The site on this bacterial CENP-V/GFA domain-containing protein posed a mixed chemical problem. Acidic and basic side chains, which are costly to strip of water, lay among aromatic and aliphatic ones that favor burial, and a single nanobody (VHH) surface had to accommodate both.

Target sequence: MDKDIIHKGGCGCGAVRFEAYGEPTRTVVCHCRYCQTRTGSAFGANVYFADEKVQFSGEMKTYVFTNNADRSFTNWFCPTCATTVAWAVELRPGWTGIAMGAFDPPTFWATPDAEIFCRSRAPFIETTSADQDETSGYYDPKHAERDGLQLD

Starting nanobody: QVQLVETGGGLVQPGGSLRLSCTASGFTFSKNSMHWVRQAPGKGLEWLSGISSIGGPAFYADSVKGRFTISRDNAKNTLYLQMNSLQPDDTAVYFCAKLDPDSWDLVFAYWGQGTQVTVSS

Computed backbone of the complex, before any changes:
């Protein structure tokens, strides 16, 4: 009987905590404009586990973003310190993305399986993933993309 | 052992409503996303809706958005599907389903026996 490795982490102030069990199913770096704005960084990096492999404690709030393809994306963040801890995508219901930077030290820097929306990659970033996409495999925009906040 | 039991199906006229229930046992219901799928006669499985374990919005296939509502009651280990504005094309066997946690695709490891929904005048 194997015991799963336990990856622990949480928000910056400690009010929200999580445990993720075993190995992630998928690790994705997303360079889209929304991932840049929601993180305040060059990209979003999420380590995906099935919901049953993740436990949270503490109060979180959500924000739902709808992109130009009418797909929803949900952030879970700490209402006290604003740390985004978790992420979910409509096309992968039942998986929770854990913000890679929210794992406790020594930080679980999972190797990305894929990088998406590379058309918006910051010029100082070089990526090593073999699986790279200018957008994503399921991006089918229904609305005109907007100046400034091109929200995928 | 995982067990999922669907109830609430039946015969309904076009434009009518039904509420399906799914009672779960053999796993920690509150820690799992739960899903509804259906199979129309002579067709493959169609995913309809999913609800996460950690809160947040439910998700719906385009074919049912605005007409169906998924919900759960963790205290009763029960998943629900409220189906409104039913049409003949909604005739199918409806299953609740538990996801395969080792697959990135929507692959379901467990589902119940199903409940028949028939929409006809």
């Amino acid at each position: 009987m194997d015991k799963d490795i336990i990856h622990k982490g949480g928000c910056g102030c400690g009010a929200v905590r999580f445990e993720a069990y075993g190995e992630p199913t998928r690790t994705v770096v997303c360079h889209c404009r929304y991932c840049q704005t929601r993180t305040g960084s060059a990209f979003g990096a999420n380590v995906y586990f099935a919901d049953e492999k993740v436990q949270f404690s503490g109060e979180m709030k959500t924000y739902v973003f709808t992109n130009n393809a009418d797909r929803s994306f949900t952030n879970w963040f700490c209402p006290t310190c604003a740390t985004t801890v978790a992420w979910a995508v409509e096309l992968r219901p039942g998986w929770t993305g854990i913000a890679m930077g929210a794992f406790d030290p020594p930080t679980f820097w999972a190797t990305p399986d894929a990088e998406i929306f590379c058309r918006s990659r910051a010029p100082f970033i070089e990526t090593t993933s073999a699986d790279q996409d200018e957008t994503s495999g399921y991006y089918d925009p229904k609305h005109a993309e907007r100046d400034g906040l091109q929200l995928d | 052992q995982v067990q999922l039991v669907e109830t609430g199906g039946g015969l309904v006229q076009p434009g009518g409503s039904l509420r399906l229930s799914c009672t779960a046992s053999g796993f920690t219901f509150s820690k799992n996303s739960m899903h509804w799928v259906r199979q129309a006669p002579g067709k493959g499985l169609e995913w309809l809706s999913g609800i996460s374990s950690i809160g947040g919005p439910a998700f719906y296939a385009d074919s049912v958005k605005g007409r169906f509502t998924i919900s759960r009651d963790n205290a009763k280990n029960t998943l629900y599907l409220q189906m409104n504005s039913l049409q003949p094309d909604d005739t199918a066997v409806y299953f609740c389903a538990k996801l395969d946690p080792d697959s990135w695709d929507l692959v379901f490891a467990y589902w119940g026996q199903g409940t028949q929904v028939t929409v006809s005048s």

All structures and binding outcomes here were computed, and none was measured experimentally. Numbering is sequential along each chain rather than by an antibody scheme, and residues belong to the nanobody unless marked as the target's. Each mutant was made from, and compared with, the best design so far, termed the parent.

The N32D/F59N mutant had diminished predicted affinity versus the parent. N32 in CDR1 had rested against target E52, and F59 in CDR2 against target V89, E90 and P93. The mutant could not be placed reliably. Either a new carboxylate beside a glutamate or the loss of aromatic packing could have been responsible.

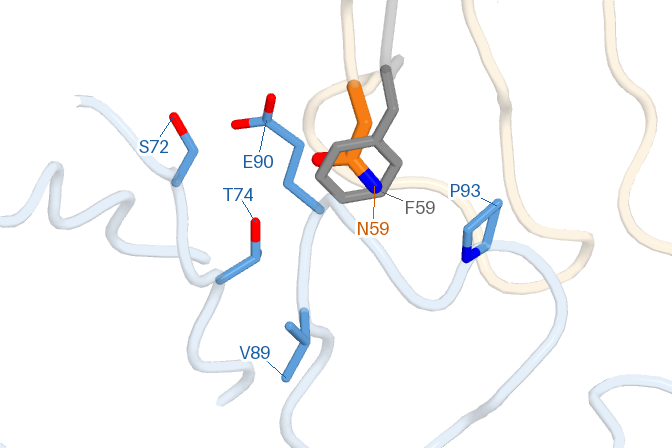
F59N is shown near target V89, E90 and P93, with the old side chain gray, the new one orange and target residues blue. In every panel, a dashed line is a polar contact in that particular model; only those that persist from model to model count as bonds in the text.

Predicted affinity after N32D/S33T stood far below that of the parent. These CDR1 neighbors had contacted target E52 and D51, respectively, and no dependable binding mode remained. Charge repulsion and crowding by the branched threonine were both plausible, but the two mutations were not separated.

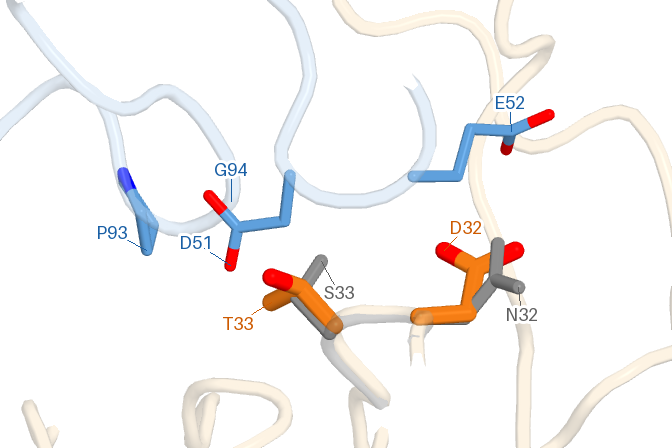
N32D and S33T are overlaid on the parent's pose beside target D51 and E52.

The predicted effect of D105E on affinity was beneficial. This CDR3 residue only grazed target R92 and W95, whether as aspartate or as the longer glutamate, so the contacts did not explain the gain. The mutant became the parent.

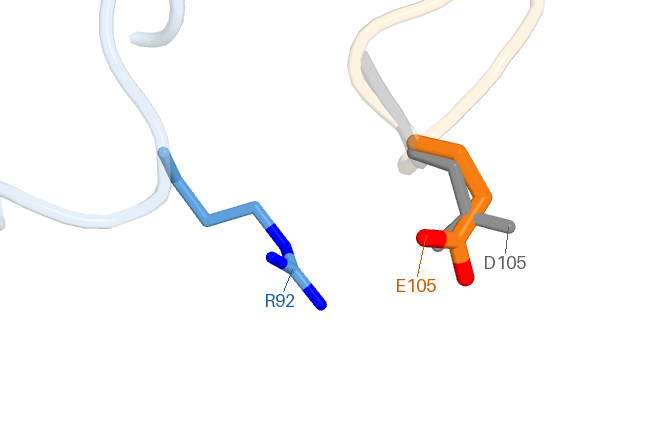
D105E is shown with target R92.

With W104N, the modelled complex seemed far more loosely bound. W104 in CDR3 had lain against target T25, R26, Y48, R92 and W95, with a backbone hydrogen bond to that R92. The mutant found no credible placement, probably because a small amide could not replace the broad indole surface.

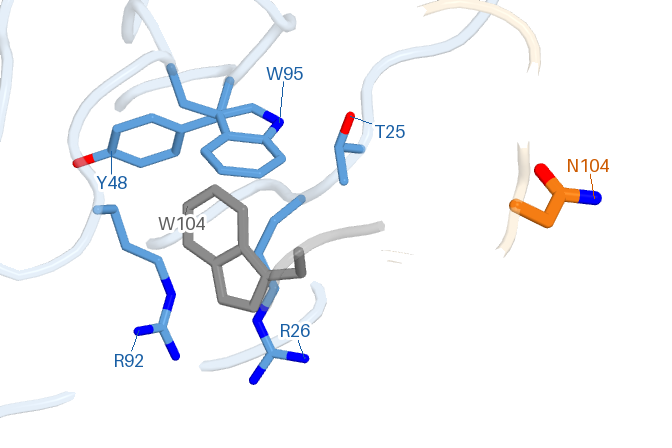
W104N is overlaid on the parent's pose among target T25, R26, Y48, R92 and W95.

H35Y left predicted affinity greatly diminished. H35 in CDR1 had met target P93, a loop residue also contacted by the nanobody's W47, F59 and L106. The mutant's orientation was uncertain, and the larger tyrosine may not have fitted within this cluster.

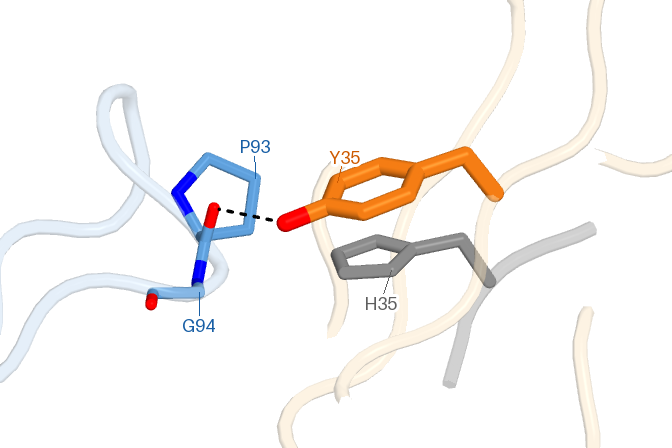
H35Y is shown with target P93 and G94.

After K98G, computed affinity stood far below the parent's. K98 in CDR3 had formed a salt bridge with target E52, and the mutant yielded no trustworthy complex. Glycine removed the complementary charge and may also have loosened the base of the loop.

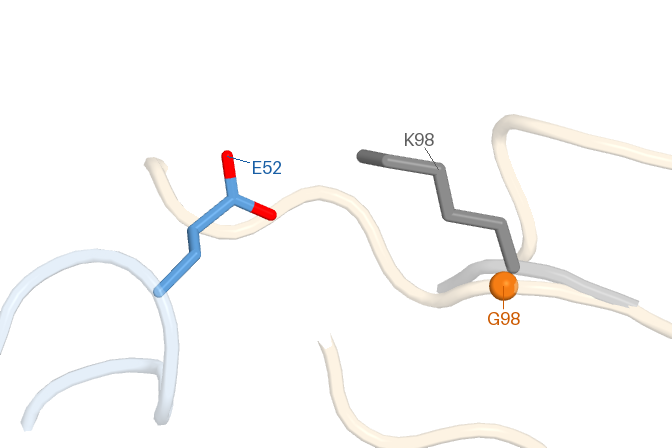
K98G is overlaid on the parent's pose beside target E52.

The effect of G55F/E105D on predicted affinity was favorable. G55 in CDR2 had scarcely reached target W76, whereas phenylalanine packed against both target M60 and W76, and the restored D105 formed a salt bridge with target R92. Nearby, S52 gained a hydrogen bond to target D51, I54 met the same residue, and P57 shifted from target T74 to W76. This mutant became the parent. Because it differed from the starting design only by G55F, its advantage over that design could be assigned to the phenylalanine, presumably through burial of nonpolar surface.

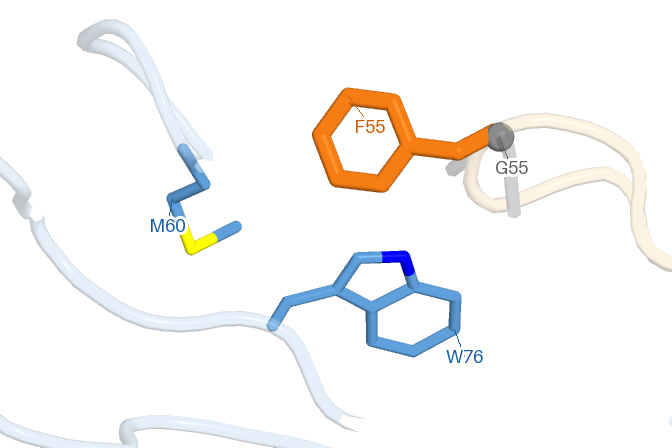
G55F is shown with target M60 and W76.

With S52P, the predicted complex appeared much more loosely bound. Proline could not keep the serine's hydrogen bond to target D51 and barely reached that residue, while P57 lost its packing against target W76. The rigid ring may also have distorted CDR2.

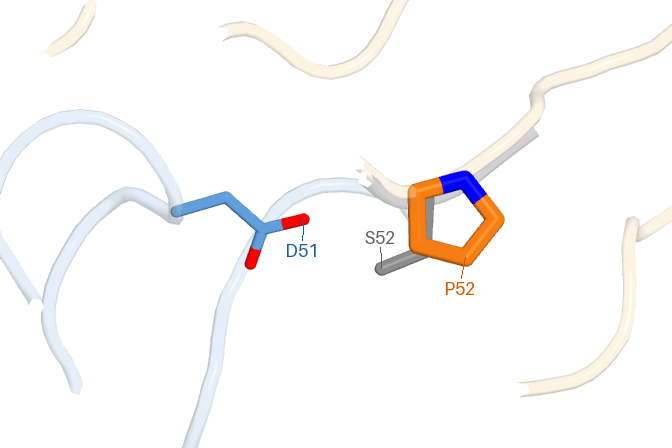
S52P is shown with target D51.

N32Y/P101E diminished predicted affinity relative to the parent. Tyrosine kept the asparagine's contact with target E52. P101 in CDR3 had also touched that glutamate and made a backbone hydrogen bond to target T25. E101 lacked this bond and lay against target A50 and E52, bringing like charges together. The K98 salt bridge and the W104 backbone hydrogen bond were also lost. Repulsion was a likely cause, although a contribution from tyrosine could not be excluded.

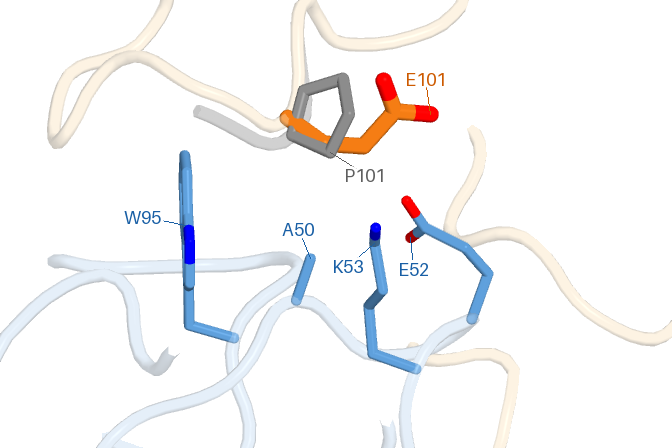
P101E is shown with target A50, E52, K53 and W95.

Expected affinity after P57V stood above that of the parent. Proline had packed against target W76, while valine only brushed target T74 and W76, so the benefit was probably indirect, perhaps from allowing CDR2 to resettle. F55 now reached target T62, and S53 replaced S52 in a hydrogen bond to target D51. Contact between I54 and target D51 was lost, as was the salt bridge from framework D62 to target R71. P57V was carried forward.

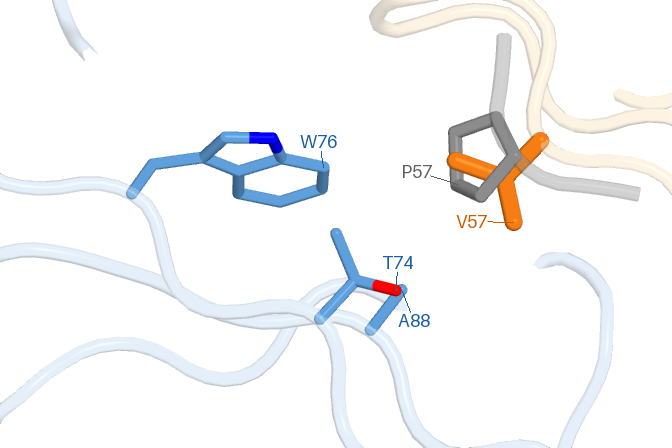
P57V is shown with target T74, W76 and A88.

The computed effect of S33R on affinity was strongly detrimental. Serine had made only marginal contact with target D51 and G94, and the arginine mutant could not be positioned with confidence. Although its charge complemented the aspartate, arginine was probably too large for the space.

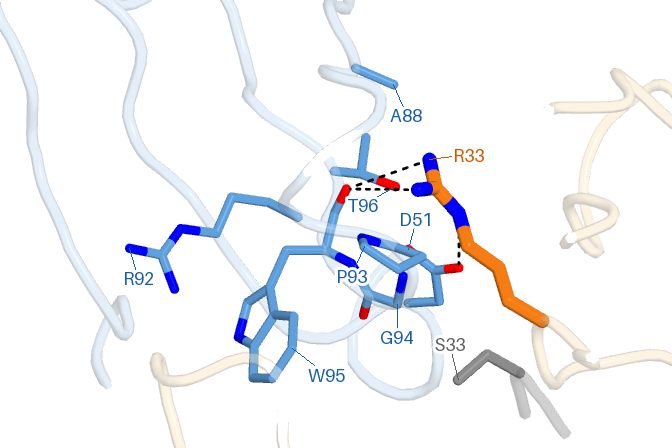
S33R is shown with target residues including D51, P93, G94 and W95.

With N32H/F55D, the modelled complex seemed far less tightly bound. Histidine preserved the contact with target E52. D55 still touched target W76 and hydrogen-bonded to it, but gave up the ring's contacts with target M60 and T62. Among other shifts, K98 lost its salt bridge and S53 a hydrogen bond, while D62 regained target R71 but approached the like-charged target E90. Placing a charge on a largely nonpolar patch was a plausible cause, though neither mutation was tested alone.

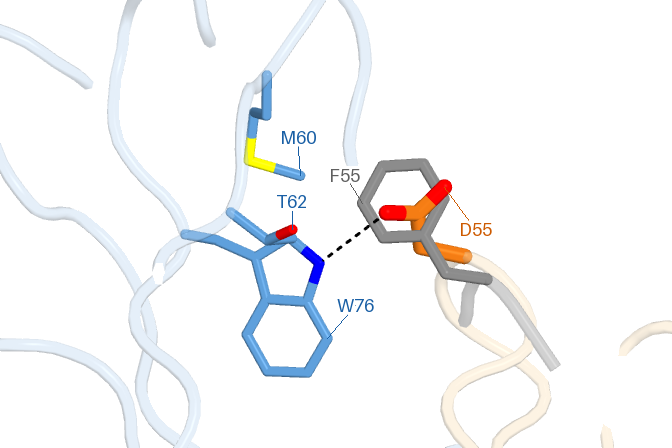
F55D is shown with target M60, T62 and W76.

S33G sharply reduced predicted affinity. Glycine retained a faint contact with target D51 but not with target G94. Packing was lost between I54 and target W76, F55 and target T62, and L99 and target G94, although I54 gained target D51 and V57 gained target W76. Taken with S33R, this suggested that a small side chain here helped to seat the neighboring loops.

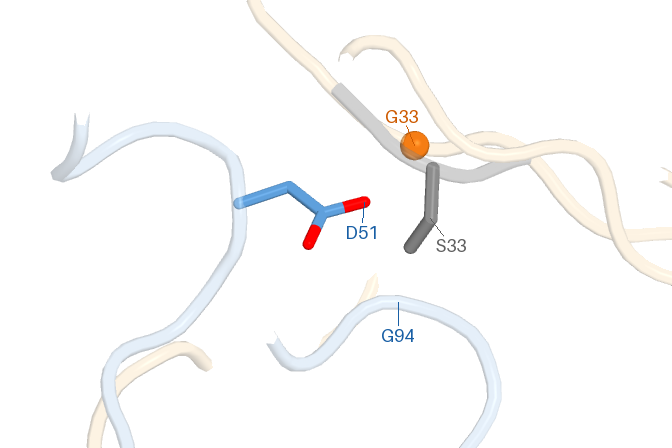
S33G is shown with target D51 and G94.

Modelled affinity after L99F stood far below the parent's. Leucine in CDR3 had fitted against target G94 and W95, whereas phenylalanine lay on target P93 and W95. F59 gained target A88 and F55 lost target T62, suggesting that the bulkier ring had shifted the wider interface.

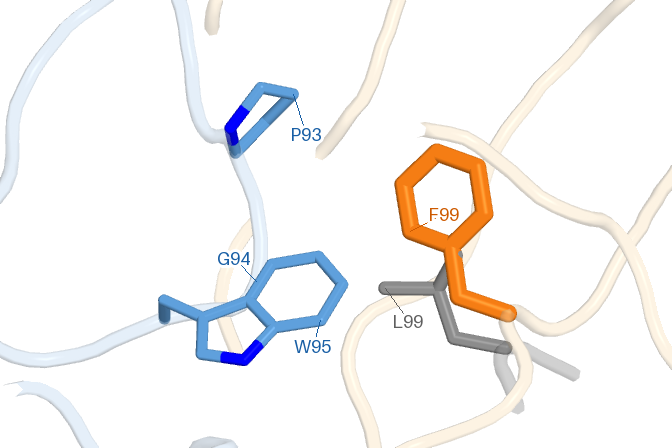
L99F is shown with target P93, G94 and W95.

The predicted effect of N32Y/P101E, now in the parent carrying V57, was strongly detrimental. Tyrosine again kept the contact with target E52, while E101 placed its charge beside that residue and lacked the proline's backbone hydrogen bond to target T25. CDR2 contacts also rearranged, with S53 losing a hydrogen bond to target D51, I54 leaving target W76 and F55 leaving target T62. The K98 salt bridge survived this time, so its loss was not needed for the pair to be unfavorable.

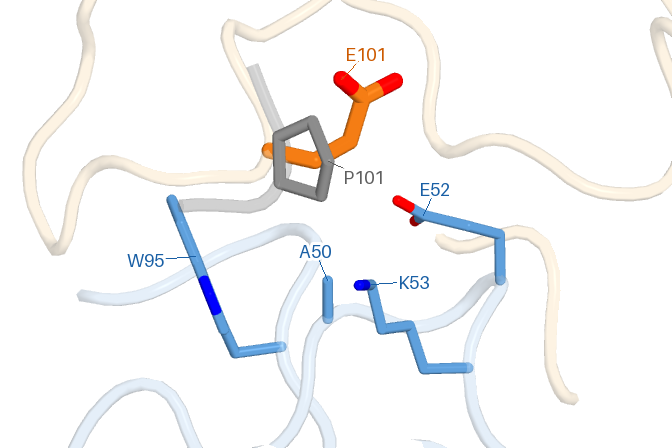
P101E is shown in the V57 background with target A50, E52, K53 and W95.

The best design overall carried G55F and P57V. Its predicted binding was far better than that of the starting nanobody, and its interface was modelled with moderate confidence.

Final nanobody: QVQLVETGGGLVQPGGSLRLSCTASGFTFSKNSMHWVRQAPGKGLEWLSGISSIFGVAFYADSVKGRFTISRDNAKNTLYLQMNSLQPDDTAVYFCAKLDPDSWDLVFAYWGQGTQVTVSS

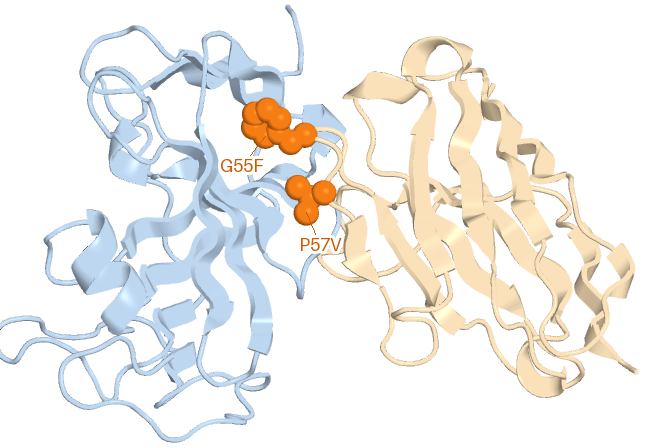
The whole final complex is shown with the target pale blue, the nanobody pale orange and the side chains altered by G55F and P57V as orange spheres.

The predictions favored a binder with large aromatic side chains at two places: W104 against target T25, R26, Y48, R92 and W95, and F55 against target M60, T62 and W76. Beside the latter, I54 supplied further nonpolar packing, and valine was preferred to proline at position 57. The target's acidic D51 and E52 were best met by a serine hydrogen bond from CDR2 and the positive charge of K98, while the target's P93 to W95 segment was covered by H35, W47, F59, L99 and L106. The predictions argued against extra bulk at positions 33, 35 and 99, glycine at 33 or 98, proline at 52 and a small polar residue at 104. They also disfavored mutants with acidic residues at 32, 55 or 101, or asparagine at 59, although these changes were examined only in pairs.